The site to be covered on this Bacillaceae protein, an Rpn family recombination-promoting nuclease/putative transposase, poses a problem of mixed chemistry. Phenylalanine, methionine and aliphatic side chains lie among charged and amide groups, so a binder has to bury a greasy surface without leaving its polar neighbours short of partners. The binder here is a 116-residue nanobody (VHH). All structures and binding outcomes below are computed predictions, not measurements.

Target sequence: MTKEYLDLKMDFMFKQLFGHPSRKNITIAFLNDLLNRKGQDRIVDVRYENTERIKSDPDGKTGLLDILVYTSNHERINIEIQVGNQHNMTERVLYYWAKLFFSPLASGQNDTELVPTIMISILNYPLFPHQNDRFHNSFHIYEDLDFYMWGSHLEFHTFDLTKFSQVKVETI

Starting binder sequence: QLQLVESGGGLVQAGGSLRLSCTASGSTFLMGWFRQGPGKEREFVAVIFTATGSTYYVDSVKGRFTISRDNAKNTLYLQMNSLKSEDTAVYYCAAVSPANIGKGYWGKGTRVTVSS

A model of the two together, with the target as the first chain:
Amino acid sequence: MTKEYLDLKMDFMFKQLFGHPSRKNITIAFLNDLLNRKGQDRIVDVRYENTERIKSDPDGKTGLLDILVYTSNHERINIEIQVGNQHNMTERVLYYWAKLFFSPLASGQNDTELVPTIMISILNYPLFPHQNDRFHNSFHIYEDLDFYMWGSHLEFHTFDLTKFSQVKVETI
Amino acid sequence: QLQLVESGGGLVQAGGSLRLSCTASGSTFLMGWFRQGPGKEREFVAVIFTATGSTYYVDSVKGRFTISRDNAKNTLYLQMNSLKSEDTAVYYCAAVSPANIGKGYWGKGTRVTVSS
């Protein structure tokens, strides 16, 4: 996908909020909010990475917004906003997680270093209909019976905008 | 189609205050304010994420402007204090609807003029 085609798909408002590294403070605040990161767990800085080489879709489809960052917490986070139901979205998220997880980090990184890789999907349709009514779901690898974590290298988040009307927002 | 109607613009002296309002006709995922000064491109001012109430500002207005939302009235506000001549612009309300996340919606704008 050329840069020109990606720019044509991105709305002016989204470009203004997320499309320029000079406004990374907006992206940092958004990530901390979405991941509920507080205190010492907060992301304080990010470095943008190019998703175009890693996430080239063979069928040419791309999301509305697709941002990849490496954070001050030494992790890789991808935020993707998707329009329209992709029937294979669970397989797609896993596929791109794997591509990102094994892809070399930018300069200053050993080619074999594996870091926590977090996939955030903001969707306008229910990915897991009939499971629950929550706006936010998070997924980790757990032992089947006692639910202790395998590790932190795989982490998925979904934000289901069809559940958005159930969210309470405190006014100033 | 989500509709946005701004109000509250006007003439104000430097150092003064003004409050802009924007009423939305439906549900929003996020709402914000942009502005366009004379001969300039439209630029980001402030945004609020409707789900959490988290807010973000461009550096030039941080500490002077406050974005807020009244959920009961479905109305976005921008409280502008300590206004400067550089704040002179047409201010636009912007929003994203959960029903059509691929499209940004814009109001017609409200004019703010800051005189010295």

Numbering is sequential along each chain and follows no antibody scheme. Every mutation is in the binder, and each step is made on and compared with the working design, the best one so far.

Step 1 is I101L, at an isoleucine that rests against target I81, V83 and L161. Given this mutation, predicted binding stays about level, and I101 is kept. The leucine still meets target I81 and L161 but exchanges V83 for N124, while binder F29 picks up target I122. The two isomers probably bury a similar amount of nonpolar surface.

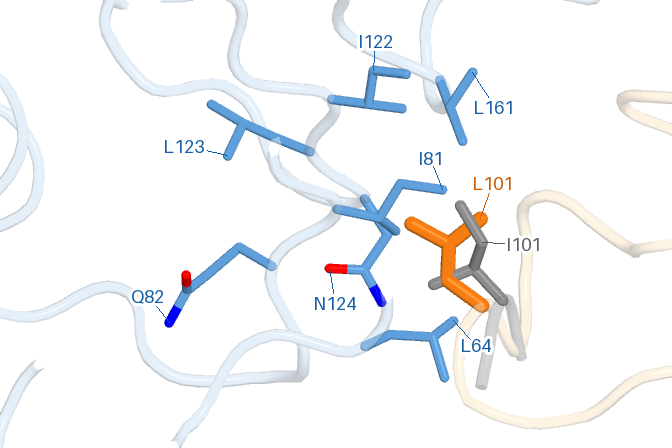
I101L beside target I81, N124 and L161, with the old side chain in gray, the new one in orange and target residues in blue. Throughout, dashed lines are the polar contacts of just the one model drawn; the text follows the consensus of the predictions, so the two can differ.

Step 2 is T28I+P98I+G102I. Binder P98 lies against target F164, which T28 only grazes, and binder G102 skims target D11, L64 and V83. In the modelling, the combination appears to compromise binding, and it is dropped. The variant cannot be placed reliably, so its contacts are unknown. Replacing both a proline and a glycine may change the shape of their loop, although no single mutation can be blamed.

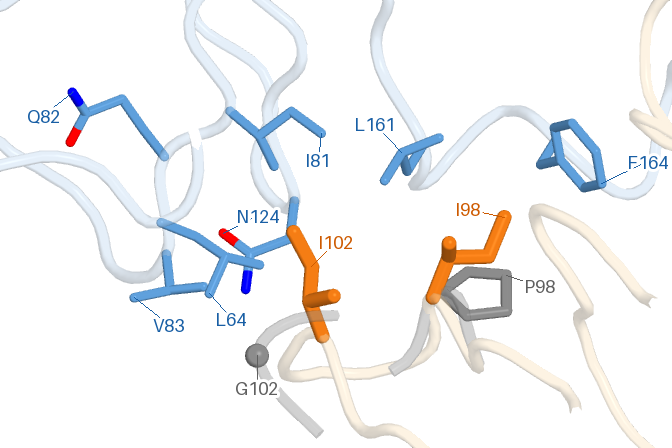
G102I and P98I laid onto the earlier design's pose, near target L64, V83 and F164.

Step 3 is F49V+Y56W+P98Y. Binder F49 touches target F30, binder Y56 contacts target A29 and hydrogen-bonds to its backbone, and binder P98 meets target F164. Once these mutations are made, the binder is expected to grip more loosely than the working design does. No dependable complex emerges. Lost aromatic packing at 49, the missing hydroxyl at 56 and a less constrained backbone at 98 are all possible causes.

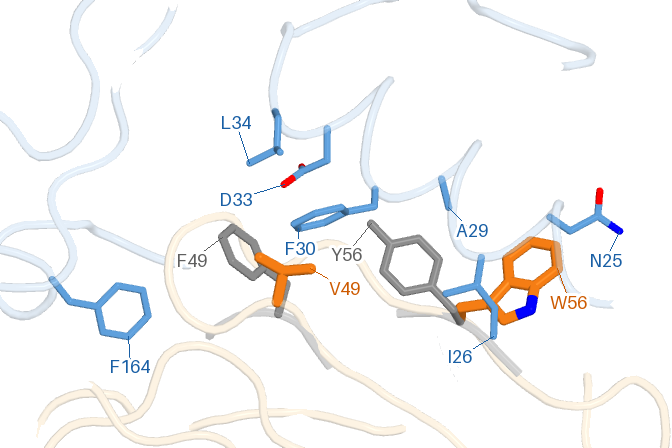
Y56W and F49V with target I26, A29, F30 and D33.

Step 4 is T50F+P98E+G102F+G104R. Binder T50 and P98 both contact target F164, binder G102 brushes target D11, L64 and V83, and the backbone of binder G104 hydrogen-bonds to target D11. With these mutations, computed binding drops, and none is retained. The binding geometry is uncertain, but two new rings and two new charges may be more than this largely nonpolar region can accommodate.

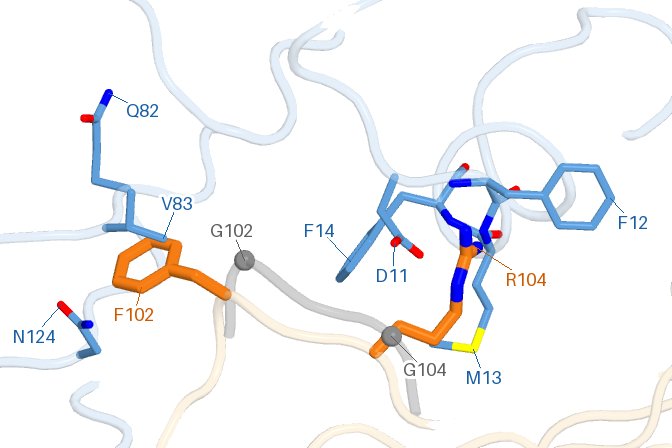
G104R and G102F laid onto the earlier design's pose, near target D11, F14 and V83.

Step 5, A94F, enlarges an alanine that touches target M13. By prediction, the mutation appears to be neutral, and the working design is unchanged. The ring reaches target L17 as well as M13, but the binder shifts, parting its L30 from target L17 and breaking the bond from its G104 backbone to target D11. The gain and the losses plausibly cancel.

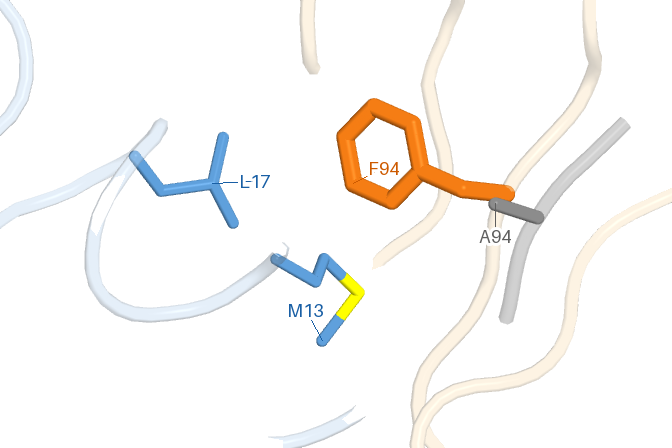
A94F with target M13 and L17.

Step 6, I101Y, returns to the isoleucine lying among target I81, V83 and L161. With tyrosine there, the binder is predicted to hold the target more loosely, so I101 stays. The new contacts cannot be read with confidence. Since leucine is tolerated, the likely explanation is that this patch suits a medium aliphatic group better than a long ring with a polar tip.

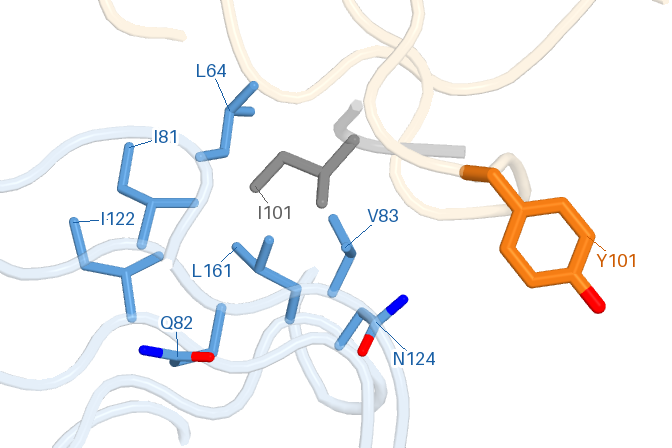
I101Y laid onto the earlier design's pose, among target I81, V83, I122 and L161.

Step 7 is F49Y+T50S+K103V. Binder F49 and T50 meet target F30 and F164 respectively, and binder K103 makes only glancing contact with target D11. Predicted binding falls, and the set is discarded. No reliable arrangement is found. A hydroxyl at 49 could be costly to bury, and serine at 50 gives up a methyl group, but these effects are not separated.

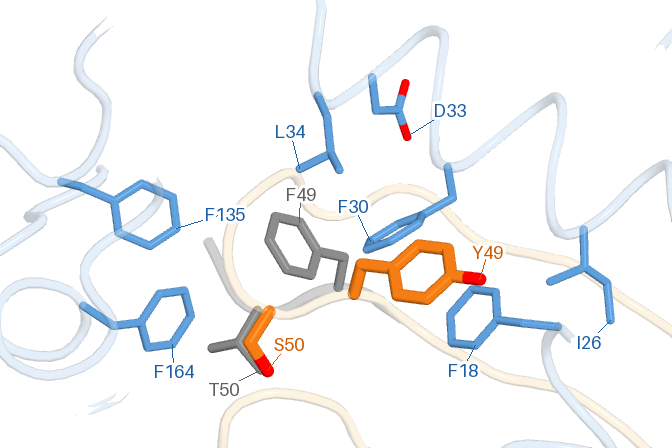
F49Y and T50S with target F30, D33, F135 and F164.

Step 8 is F29Y+Y56W+K103H. Binder F29 sits against target L161 and F164, binder Y56 bonds to the backbone of target A29, and binder K103 just reaches target D11. In the calculation, these mutations appear to weaken binding and are not kept. The variant has no well-defined placement. One possibility is that Y29 carries a hydroxyl into nonpolar surroundings, where it sheds water without finding a partner.

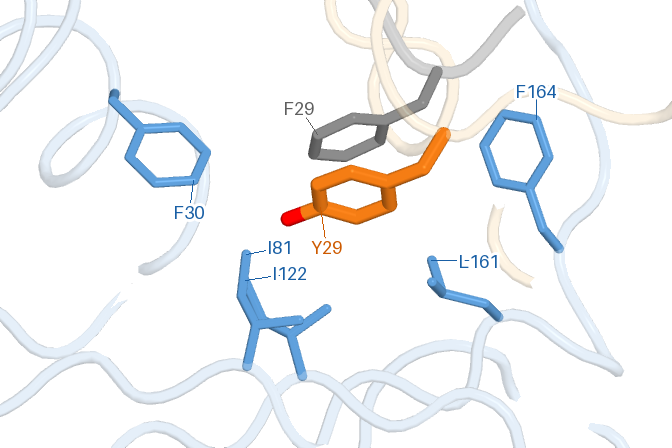
F29Y with target F30, I122, L161 and F164.

Step 9 is G53Q+Y56F+I101V. Binder G53 has no persistent contact, the bond from binder Y56 goes to target A29, and binder I101 covers target I81, V83 and L161. Once the three are changed, the modelled grip is looser, and the working design stands. Without a trustworthy complex, the cause could be lost backbone freedom at 53, the missing hydroxyl at 56 or the shorter side chain at 101.

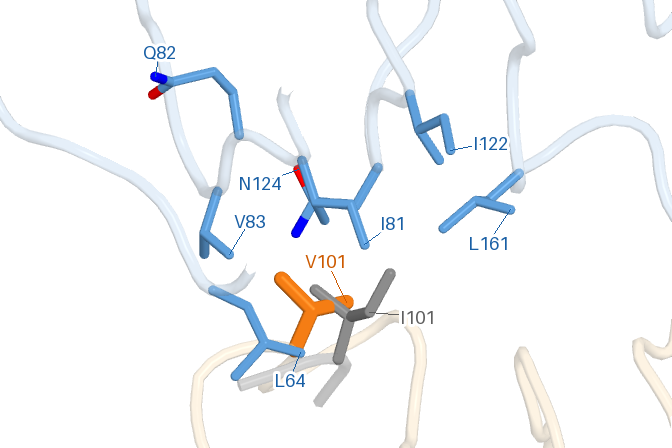
I101V with target I81, V83 and L161.

Step 10 is S27Q+T50H+T52V+A94F. Binder S27 makes no lasting contact, while T50 touches target F164, T52 contacts and hydrogen-bonds to target D33, and A94 meets target M13. Given these mutations, predicted binding rises, and the variant becomes the working design.

Binder Q27 and H50 both lie against target F164, and binder F94 spans target M13 and L17. Binder V52 touches target D33 and N36, and the backbones of binder A51 and V52 now hydrogen-bond to that aspartate. Binder F49 gains target A29 and D33, whereas binder L30, F34 and A51 lose target L17, M13 and F164 respectively. Backbone amides are good partners for a carboxylate, which may explain the gain. Because A94F alone is neutral, at least one other mutation seems to be needed, perhaps in concert with it.

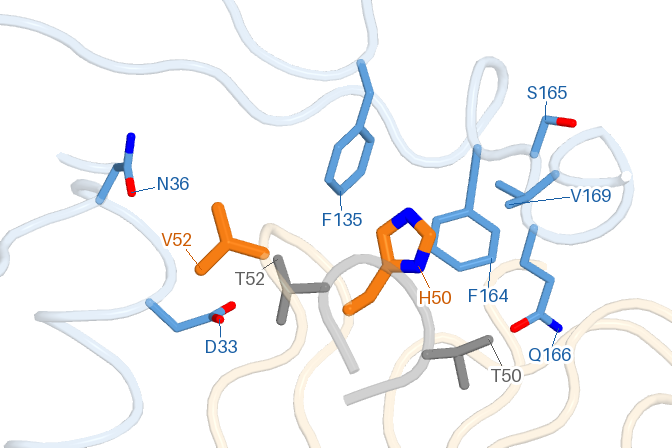
T50H and T52V with target D33, N36 and F164.

Step 11, F49K, replaces a ring that now lies across target A29, F30 and D33. In the modelling, the mutation appears to compromise binding severely, and F49 is retained. No credible complex is obtained. Lysine might in principle pair with target D33, but removing a broad nonpolar face and burying a charge against this helix probably cost far more.

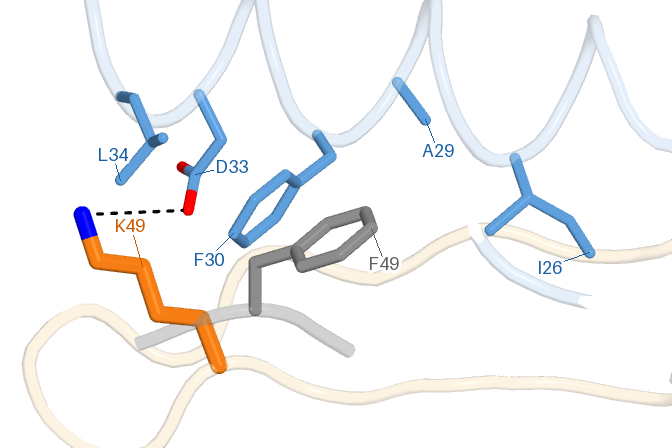
F49K with target A29, F30 and D33.

Step 12 is F29V+H50S+G53L. Binder F29 is now surrounded by target F30, I122, F135, L161 and F164, binder H50 touches target F164, and the backbone of binder G53 bonds to target D33. With all three replaced, the binder is expected to grip far more loosely, and the variant is set aside. Its placement is unresolved. Valine would probably underfill the hydrophobic pocket, and leucine could distort the turn around target D33.

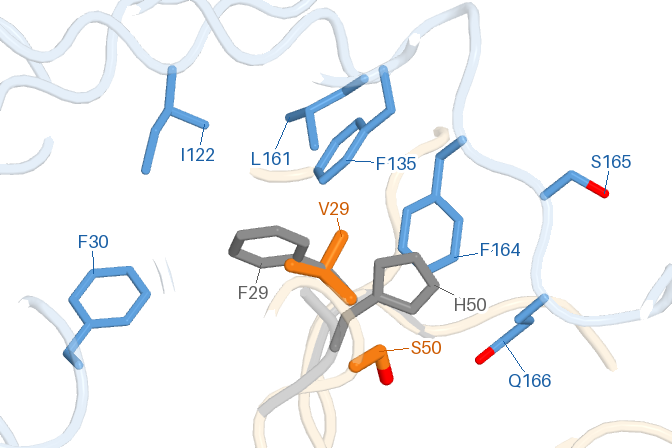
F29V and H50S laid onto the earlier design's pose, near target F30, F135, L161 and F164.

Step 13 is S54I+Y56D+G104A. Binder S54 bonds to target D33 through both backbone and side chain, binder Y56 now rests on target N25 and I26, and the backbone of binder G104 bonds to target D11. Computed binding drops sharply, and nothing is carried forward. The new contacts are uncertain. Isoleucine removes a hydroxyl partner of target D33, and an aspartate nearby could repel that residue, though a contribution from G104A cannot be excluded.

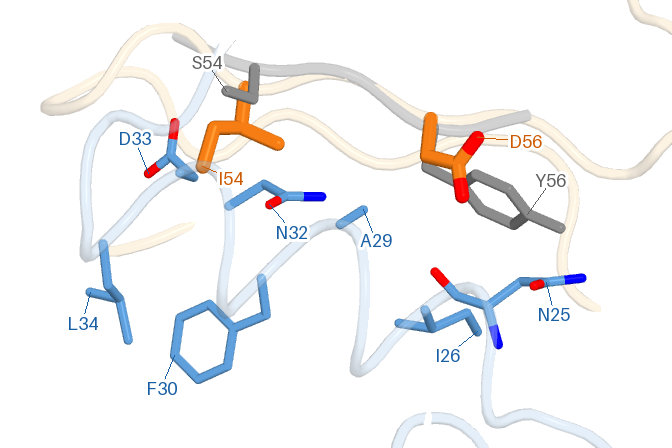
S54I and Y56D laid onto the earlier design's pose, near target N25, I26, A29 and D33.

Step 14 is A51N+G102Q+K103I. Binder A51 touches target D33 and bonds to it through the backbone. Binder G102 only skims target D11 and L64, as binder K103 does target D11 and F14. By prediction, the combination appears to boost binding, and it becomes the working design.

Binder N51 keeps the existing bond and adds one to the backbone of target D33. Binder Q102 settles against target L64 and V83, while I103 finds no stable partner. Elsewhere, binder L30 regains target L17, and binder Q27 and N71 form hydrogen bonds with target Q166. Added polar pairing and wider coverage may both help, but the credit cannot be divided among the mutations.

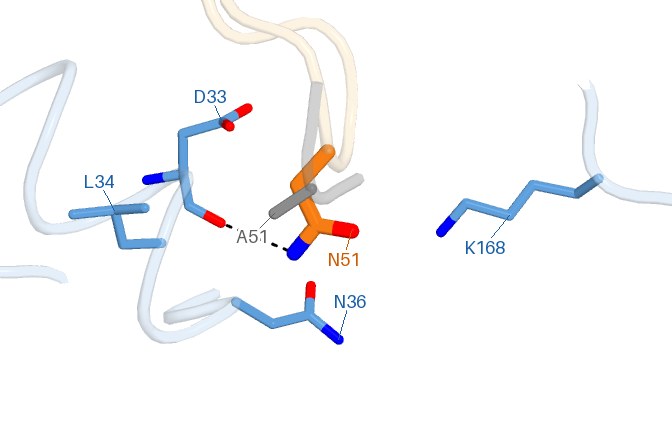
A51N with target D33, L34 and N36.

Step 15, Y56T, shortens a tyrosine that at this point contacts target S22, N25 and I26 and hydrogen-bonds to N25. Once it is made, the binder is predicted to grip more tightly, and the mutation is adopted. Threonine fits against target N25, I26 and A29 without that hydrogen bond, and binder N71 loses its hold on target Q166. The contacts alone do not explain the gain, though a compact side chain may let the binder sit more comfortably on the helix.

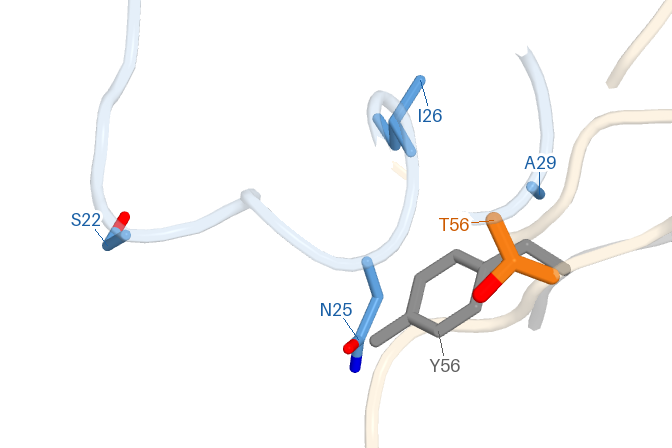
Y56T with target S22, N25, I26 and A29.

Step 16, V96P, alters a valine that contacts target M13 and F14. With proline there, predicted binding falls steeply, and V96 is kept. Proline touches only target M13, and binder Q27 loses both its packing and its hydrogen bond at target Q166. Proline restricts the backbone and lacks an amide hydrogen, so it may disturb the base of the loop and thereby the seating of the whole binder.

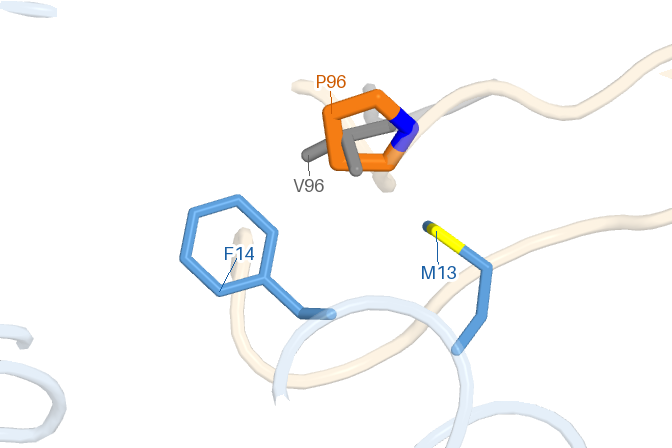
V96P with target M13 and F14.

The best design overall is the product of step 15, S27Q+T50H+A51N+T52V+Y56T+A94F+G102Q+K103I. It is predicted to bind far better than the starting design, and its interface is modelled with confidence.

Final binder sequence: QLQLVESGGGLVQAGGSLRLSCTASGQTFLMGWFRQGPGKEREFVAVIFHNVGSTTYVDSVKGRFTISRDNAKNTLYLQMNSLKSEDTAVYYCFAVSPANIQIGYWGKGTRVTVSS

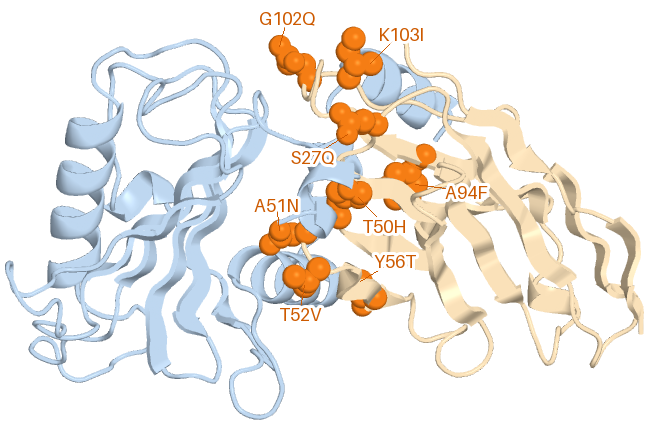
The whole final complex, with the target in pale blue, the binder in pale orange and the side chains that differ from the start as orange spheres.

Against this target, the predictions favor a broad nonpolar contact joined to a hydrogen-bonding turn. Phenylalanine suits binder position 29, among target F14, F30, F135, L161 and F164, and position 49, against target F18, A29, F30 and D33. Binder L30, F94 and V96 together cover target M13, F14 and L17, while binder P98 and an aliphatic residue at 101, isoleucine or leucine, meet target L161. Binder residues 51 to 54 surround target D33 with backbone hydrogen bonds, supported by the side chains of N51 and S54, and threonine is preferred to tyrosine at 56. Binder Q27 and H50 beside target F164, and binder Q102 beside target L64 and V83, also belong to the favored design, although they, like N51 and V52, are assessed only in combinations.

The predictions argue most directly against lysine at binder position 49, proline at 96 and tyrosine at 101. With less certainty, because the evidence comes from grouped mutations, they also discourage shrinking or hydroxylating binder F29, replacing P98, and placing bulky or acidic side chains in or next to the turn at 53 and 54 that engages target D33.